# Minibinder mutations at a triose-phosphate isomerase interface

The target was triose-phosphate isomerase from Streptomycetaceae.

Target sequence: MSFHLHLRAVPSAEVRPDSAWIEPFMRESWDNHAAEYDAGIADSIEKDFAQINQLYTGAPDGPADPGNPSGLPIFGGTSVPREDGPPFVLLSAEQVADAAAFLSVTTFDSRWEASGAAISAHWGGEPAFVREIFLGHHEDLVAFYRAAADSGKAVLKAFWY

Starting binder sequence: MMEELKKALEEFNEETFEVLVKFFREELGFSEEEAEEHASIIVEYLEEGFDVKVVYYALKYFYKNPDKSFETVLKNLEALGRNRRR

Co-folded model of the target and the binder:
């Protein structure tokens, strides 16, 4: 039951940028998450997403520059307010392609050399174990965004329990 | 085996225990009794709501580092698998 980021790919023509549409759409995805993960149309990251953003941008809440594509995988996009939690976030198909392109040229080893000590200190586990966790999250995100971009889809993000 | 394990953890159903026993016995060389004890502990973590991805990566780490003790793997799981927002 941890606070998590849930990602779902969606055809651009189907998305409506209002919380009344987005909430049941994202809830349905979460209710079926194992099947959607297997199909490559959803991904989720519990509690670690701020540190994954740190891996990509240099800071847990980065990037400072909204034009920097390194921020697109986790926090970047257009906010859609919710009454009862953090806003939903929408990436257009173009932003999804930019996120996938960024991830495709990202060298995990270089990013881990830069941020891994801080991430490991935050967690308190063995650095090699923490690295395995974050490599897994990275590989899952690469696969998710590549599939979404290849299909020309938008992506919706929910930050919730 | 690792693919089968990943799916069993994600789906978390009545077959998950037997897949974990098979993993500990066949991939890590534990006796049937030890494999059942270890599998039982992992099922308890899943029932308590530990992050399935972290559980999977802990077992993958153990598979890649079989000289580690199961107790060490559990310590890493406890450090990373609990909700950090507290």
């Amino acid at each position: 039951m941890s606070f998590h980021l849930h990602l779902r790919a969606v055809p651009s023509a189907e998305v409506r940028p209002d919380s009344a549409w987005i909430e049941p759409f994202m809830r349905e995805s979460w209710d079926n998450h194992a099947a959607e993960y297997d199909a490559g149309i959803a991904d989720s990251i519990e509690k670690d997403f701020a540190q994954i953003n740190q891996l990509y941008t240099g800071a847990p809440d980065g990037p400072a520059d909204p034009g920097n594509p390194s921020g697109l995988p986790i926090f970047g996009g257009t906010s859609v307010p919710r009454e009862d939690g953090p806003p939903f976030v929408l990436l257009s198909a173009e932003q999804v392609a930019d996120a996938a392109a960024f991830l495709s040229v990202t060298t995990f080893d270089s990013r881990w050399e830069a941020s891994g000590a801080a991430i490991s200190a935050h967690w308190g586990g063995e650095p090699a174990f923490v690295r395995e966790i974050f490599l897994g999250h990275h590989e899952d995100l690469v696969a998710f965004y590549r599939a979404a971009a290849d299909s020309g889809k938008a992506v919706l993000k929910a930050f919730w329990y | 085996m690792m693919e089968e394990l990943k799916k069993a953890l994600e789906e978390f159903n009545e077959e998950t225990f037997e897949v974990l026993v098979k993993f500990f016995r066949e991939e890590l060389g534990f006796s049937e009794e030890e494999a059942e004890e270890h599998a039982s502990i992992i099922v308890e973590y899943l029932e308590e709501g530990f992050d399935v991805k972290v559980v999977y990566y802990a077992l993958k780490y153990f598979y890649k580092n079989p000289d580690k003790s199961f107790e060490t793997v559990l310590k890493n799981l406890e450090a990373l698998g609990r909700n950090r927002r507290r």

All structures and all shifts in binding, up or down, were computational predictions that no experiment checked.

## Binder helices 4 and 1 near target Asp140

Y57F was predicted to improve binding over the starting design and became the baseline. On binder helix 4, Tyr57 had rested against target Ile133 and Gly136, hydrogen bonding to the Gly136 backbone and to Asp140. Phe57 gave up those bonds, kept the packing and added target His137, while binder Leu80 and Arg82 lost contacts elsewhere. A hydroxyl must shed water to enter an interface, so its hydrogen bonds may not have repaid that cost here.

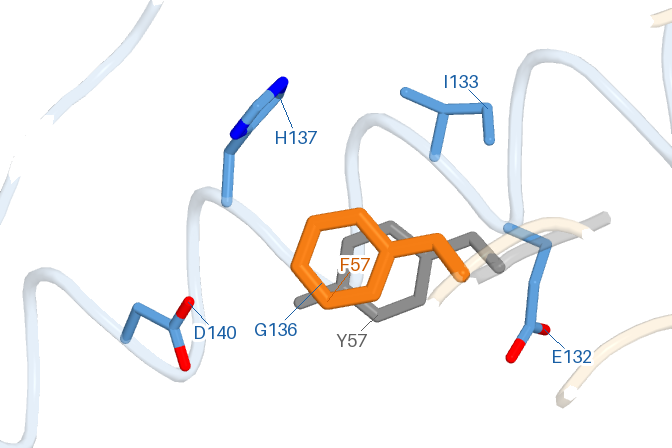
Y57F beside target Ile133, Gly136, His137 and Asp140, with the old side chain in gray, the new one in orange and target residues in blue. Only one of the repeated predictions is pictured each time, with dashes for its possible hydrogen bonds; the description keeps to bonds found in a majority of the models.

K6Y was inferior by the score, so the baseline kept Lys6. This helix 1 lysine had formed a salt bridge with target Asp140, whereas the tyrosine lay against target Tyr37. Binder Glu10 gained a hydrogen bond to target His33, and binder Asn76 lost one to target Glu126. The aromatic contact was probably a poor trade for a charge pair on this acidic surface.

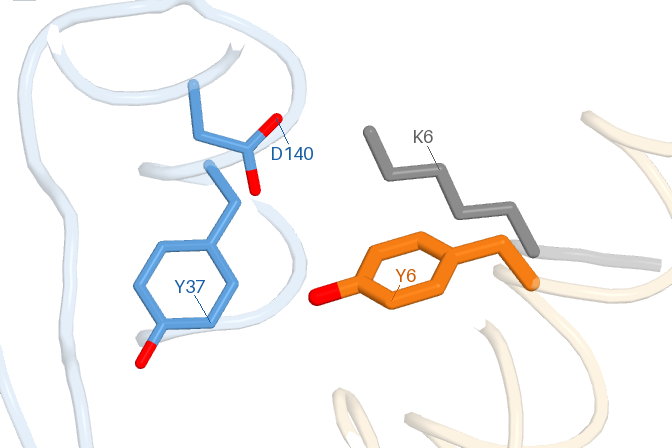
K6Y with target Tyr37 and Asp140.

## Binder helix 5 at target Phe129

L77A was computed to be strongly unfavorable and was dropped. Leu77, on binder helix 5, had only grazed target Phe129, yet the alanine variant could not be placed reliably on the target. So light a contact did not explain so large a loss. The leucine may have supported the binder's own helix packing, which a methyl group could not do.

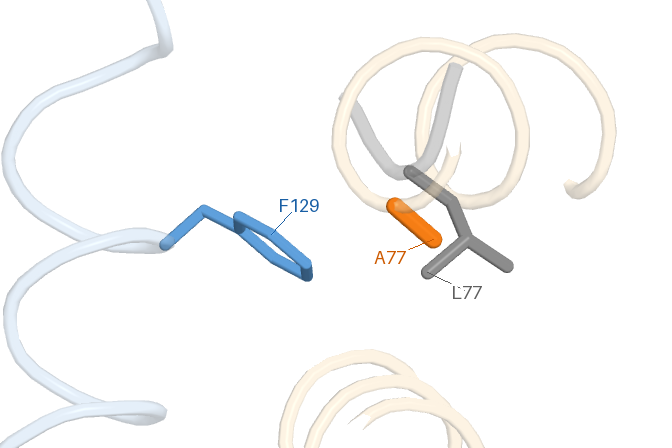
L77A next to target Phe129.

L77I was predicted to impair binding, and Leu77 stayed. Ile77 made no lasting contact with the target. Binder Leu80 gained a backbone hydrogen bond to target Lys47, but binder Phe57, Lys64 and Asn76 lost contacts with target His137, Glu132 and Glu126, respectively. Isoleucine matches leucine in size but branches closer to the backbone, so the two variants together suggested that both bulk and shape mattered here.

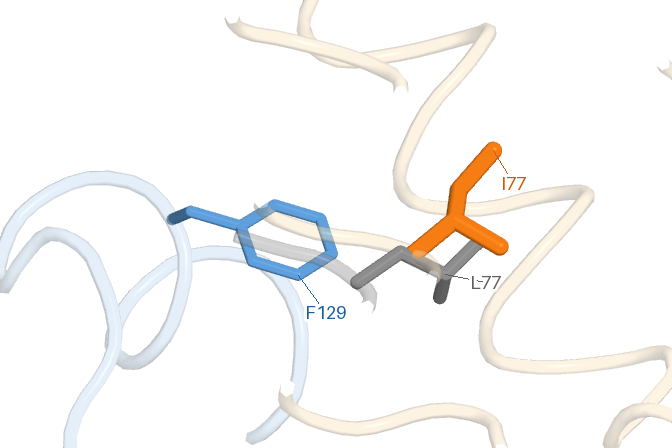
L77I next to target Phe129.

## The surfaces at target Asp48 and Tyr37

V54H was superior by the score and was carried forward. Val54, on binder helix 4, had made a hydrophobic contact with target Ile133. His54 instead hydrogen bonded to target Asp48, while binder Asn76 lost a hydrogen bond to target Glu126. A longer side chain able to donate a hydrogen bond plausibly suited a position within reach of a carboxylate.

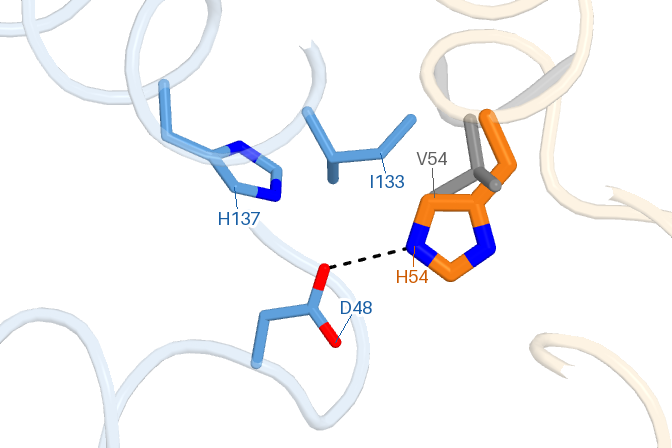
V54H among target Asp48, Ile133 and His137.

E10H, computed to be favorable, also joined the baseline. Glu10 on binder helix 1 had hardly reached target Ala34 and Tyr37, whereas His10 settled against both, and binder Lys7 gained packing with target Asp38. The ring likely offered a better packing surface, and removing a negative charge near an acidic target helix may have helped too.

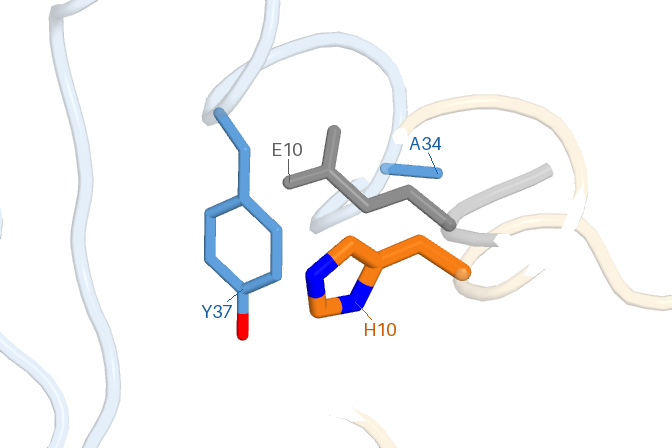
E10H facing target Ala34 and Tyr37.

## Target Asp43 to Asp48 and the flanking surfaces

The double mutation K53D/Y61K was predicted to impair binding severely and was discarded. On binder helix 4, Lys53 had formed salt bridges with target Asp43 and Asp140 and a hydrogen bond to the Ser44 backbone. Asp53 bonded to the target's Glu46 backbone and touched His137, but sat near the like charge of Asp48. Binder Tyr61 had covered target Ala128, Phe129 and Glu132, of which Lys61 kept only Glu132.

The whole binder shifted, rearranging the contacts of helix 1. Reversing a charge among carboxylates was a likely cause, although this variant could not separate that from the loss of the aromatic ring.

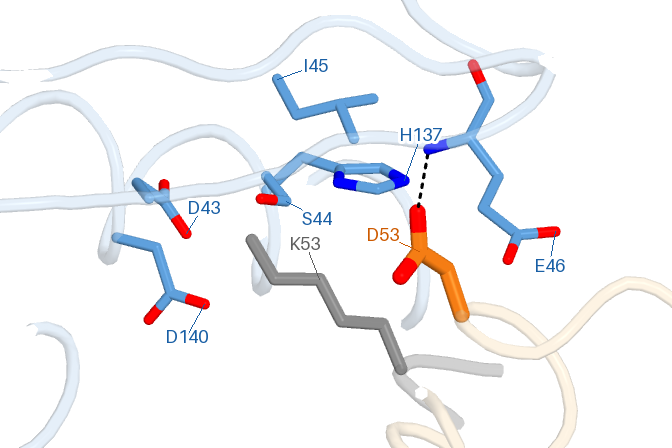
K53D with target Asp43, Ser44, Glu46, His137 and Asp140.

K7N/N83W came out about level by the score, and neither mutation was kept. On binder helix 1, Asn7 lost the salt bridge that Lys7 had made with target Asp38, while nearby Glu11 gained contact with target Ala34. On helix 5, Asn83 had hydrogen bonded with target Lys47 and Trp123 and leaned on the latter. Trp83 lay against target His122 and Trp123, bonding to the His122 backbone. The mutations may each have been neutral, or they may have cancelled.

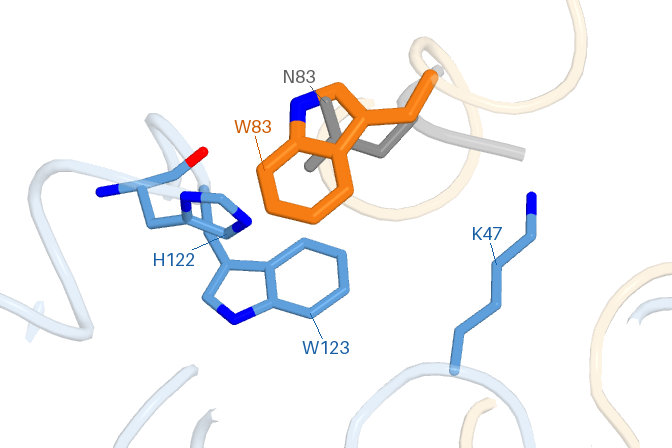
N83W with target Lys47, His122 and Trp123.

D51L was computed to be unfavorable, leaving the baseline unchanged. Asp51, in a binder loop, had touched target Glu46 and sat close to the negative charges of both Glu46 and Asp48. Leu51 removed that apparent repulsion and contacted target Glu46 and Lys47. Binder Lys53 gained contacts with Glu46, while binder Asn83 lost its backbone bond to Lys47. These changes did not clearly explain the result. Aspartate often stabilizes the start of a helix, and it may have done so for helix 4.

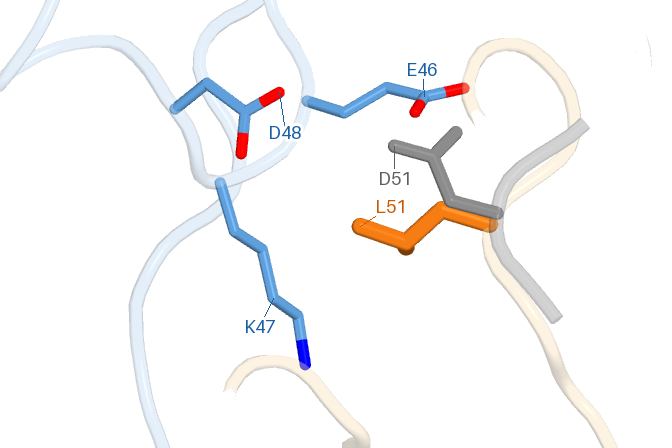
D51L beside target Glu46, Lys47 and Asp48.

K53S was far inferior by the score and was rejected. The short, neutral serine held no stable target contact, forfeiting the salt bridges to target Asp43 and Asp140 and the bond to the Ser44 backbone. Binder Glu3 also came near the like charge of target Asp38. This variant isolated position 53 and showed that losing the lysine was costly even without charge reversal, presumably because its reach and positive charge tied a target strand and helix to the binder.

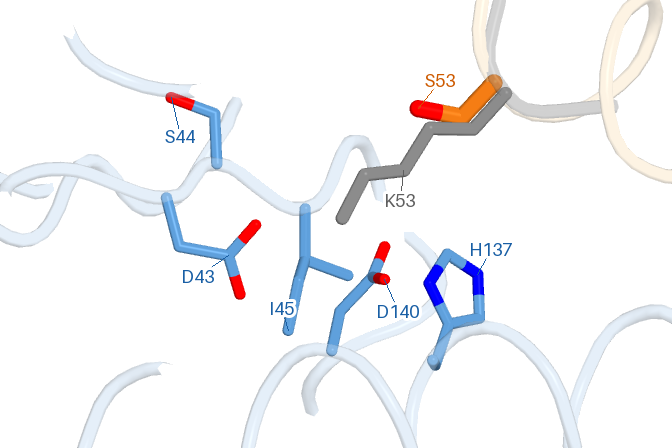
K53S with target Asp43, Ser44, His137 and Asp140.

## Binder helix 4 over target Phe129

A58G/Y61W was predicted to improve binding, and both mutations entered the baseline. Binder Ala58 had pressed on target Phe129, whereas Gly58 only brushed Phe129 and Ile133. Trp61 kept the tyrosine's contacts with target Phe129 and Glu132 but not Ala128. Binder Leu77 now packed against Phe129 and Glu11 against target Ala34, while binder Phe57 and Leu80 lost target His137 and Ile133, respectively. Either extra room at 58 or the larger ring at 61 could have been responsible.

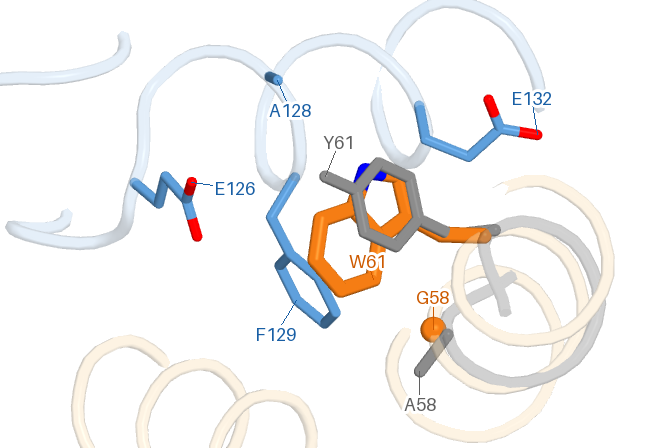
A58G/Y61W with target Glu126, Ala128, Phe129 and Glu132.

G58V was computed to be highly unfavorable, so Gly58 remained. Valine restored direct packing on target Phe129, and binder Phe57 regained target His137, but binder Lys64 lost its packing on target Glu132 and binder Asn83 its bond to the target's His122 backbone. A branched side chain probably acted as a wedge where the two helices needed to approach closely.

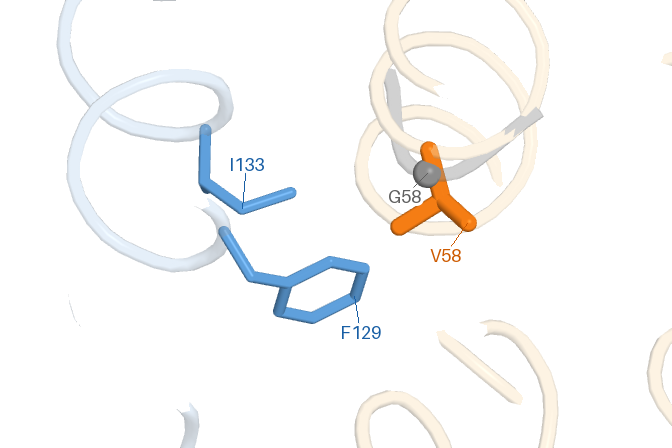
G58V facing target Phe129 and Ile133.

The reversion W61Y left predicted binding essentially unchanged, and the baseline retained Trp61. Tyr61 touched target Phe129 and Glu132 as the tryptophan had, and recovered Ala128. Because either ring served equally well alongside Gly58, the earlier gain from A58G/Y61W most likely came from the glycine.

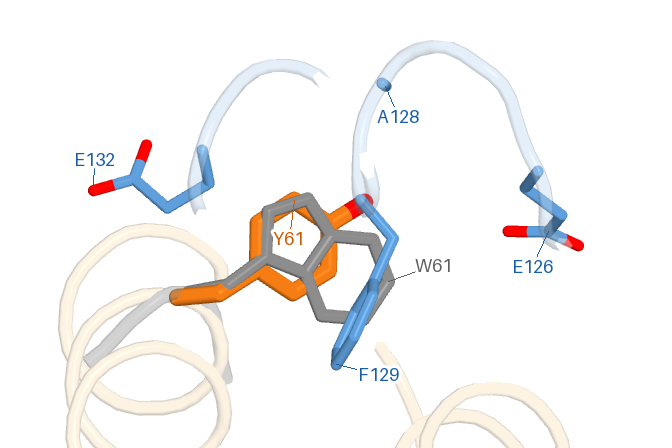
W61Y with target Glu126, Ala128, Phe129 and Glu132.

## Binder helices 5 and 1 at target Lys47 and Asp38

R84W was computed to be roughly neutral and was not adopted. Arg84, on binder helix 5, had formed a salt bridge with target Glu46 and met Lys47 through packing and a backbone hydrogen bond. Trp84 kept the Lys47 contacts and replaced the salt bridge with packing on target Ser2, Glu46 and Trp123, while binder Asn83 lost its bond to target His122. The broader contact may simply have offset the lost polar interactions.

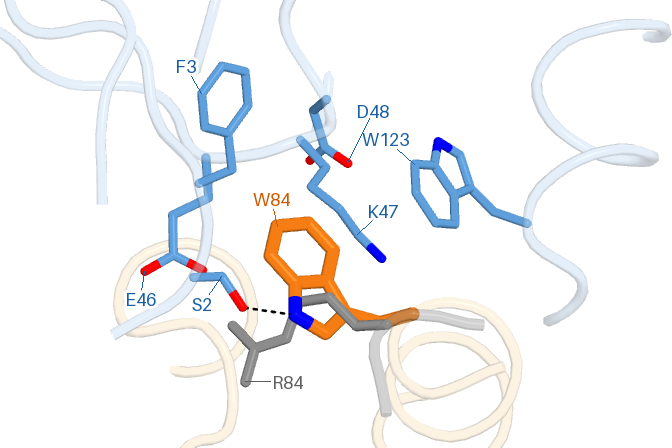
R84W among target Ser2, Glu46, Lys47 and Trp123.

With R84V, the score was again comparable to the baseline, which kept Arg84. Valine touched target Lys47 and Trp123 but made neither the salt bridge nor the backbone hydrogen bond. Since charged, aromatic and small aliphatic residues fared alike, this position appeared tolerant.

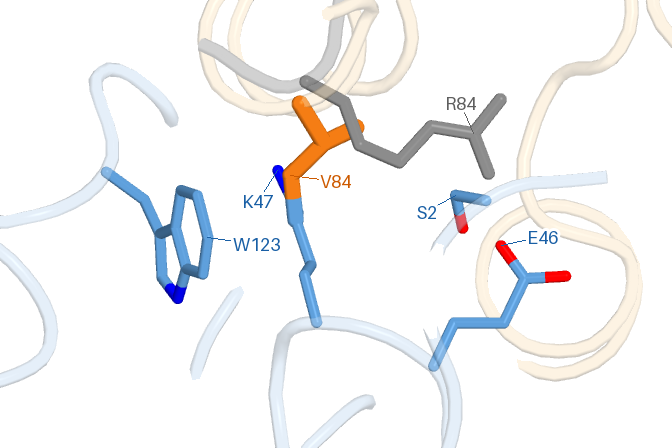
R84V among target Ser2, Glu46, Lys47 and Trp123.

K7L made no appreciable difference to predicted binding and was not retained. In this baseline, Lys7 on binder helix 1 only skimmed target Asp38, and Leu7 rested on target Ala34 instead. Exchanging a marginal contact for a small hydrophobic one apparently mattered little.

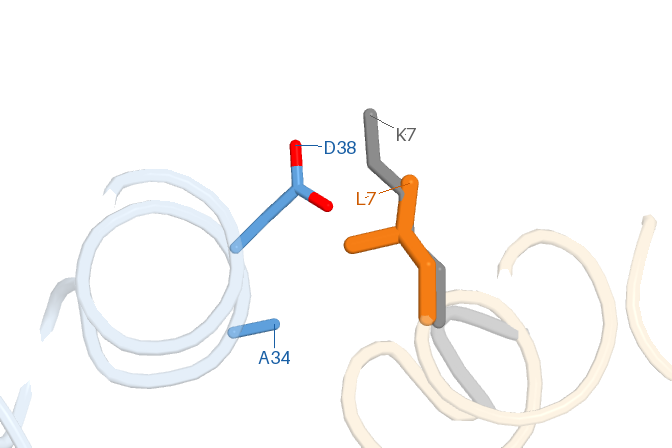
K7L beside target Ala34 and Asp38.

## The interface as a whole

The best design carried E10H/V54H/Y57F/A58G/Y61W. It was far superior to the starting design by the score, and its interface was modelled with confidence.

Final binder sequence: MMEELKKALHEFNEETFEVLVKFFREELGFSEEEAEEHASIIVEYLEEGFDVKHVYFGLKWFYKNPDKSFETVLKNLEALGRNRRR

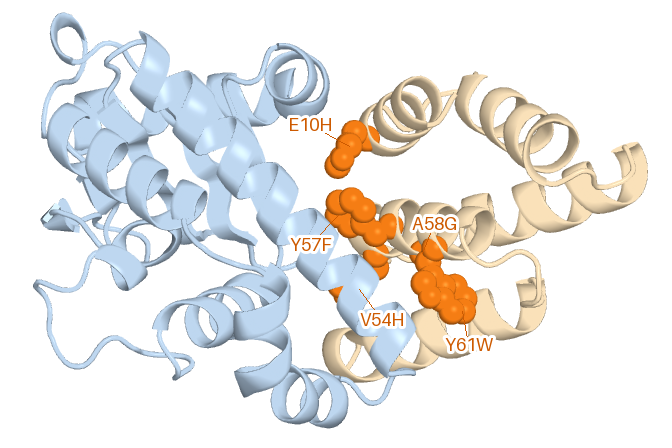
The final complex, with the target in pale blue, the binder in pale orange and side chains that differ from the start as orange spheres.

The predictions favored long, positive side chains facing the target's acidic residues. Binder Lys53, between target Asp43 and Asp140, was the clearest case, supported by Lys6 at Asp140. They also favored histidine at binder position 54, hydrogen bonding to target Asp48, and at position 10, against target Ala34 and Tyr37.

Along the target helix from Phe129 to Gly136, the preferred binder had phenylalanine at 57, glycine at 58 and either tryptophan or tyrosine at 61. Binder Lys64, Asn76 and Leu80 also contacted the target in the final model but were never mutated, so their contributions remained untested. Positions 7 and 84 accepted quite different side chains.

The predictions argued against removing the binder's lysines at 6 and 53, putting a branched residue such as valine at 58, or shortening or reshaping Leu77. They also favored keeping binder Asp51 over a leucine despite its acidic neighbors. At both 51 and 77, the preferred residue was one whose target contacts alone made it look dispensable.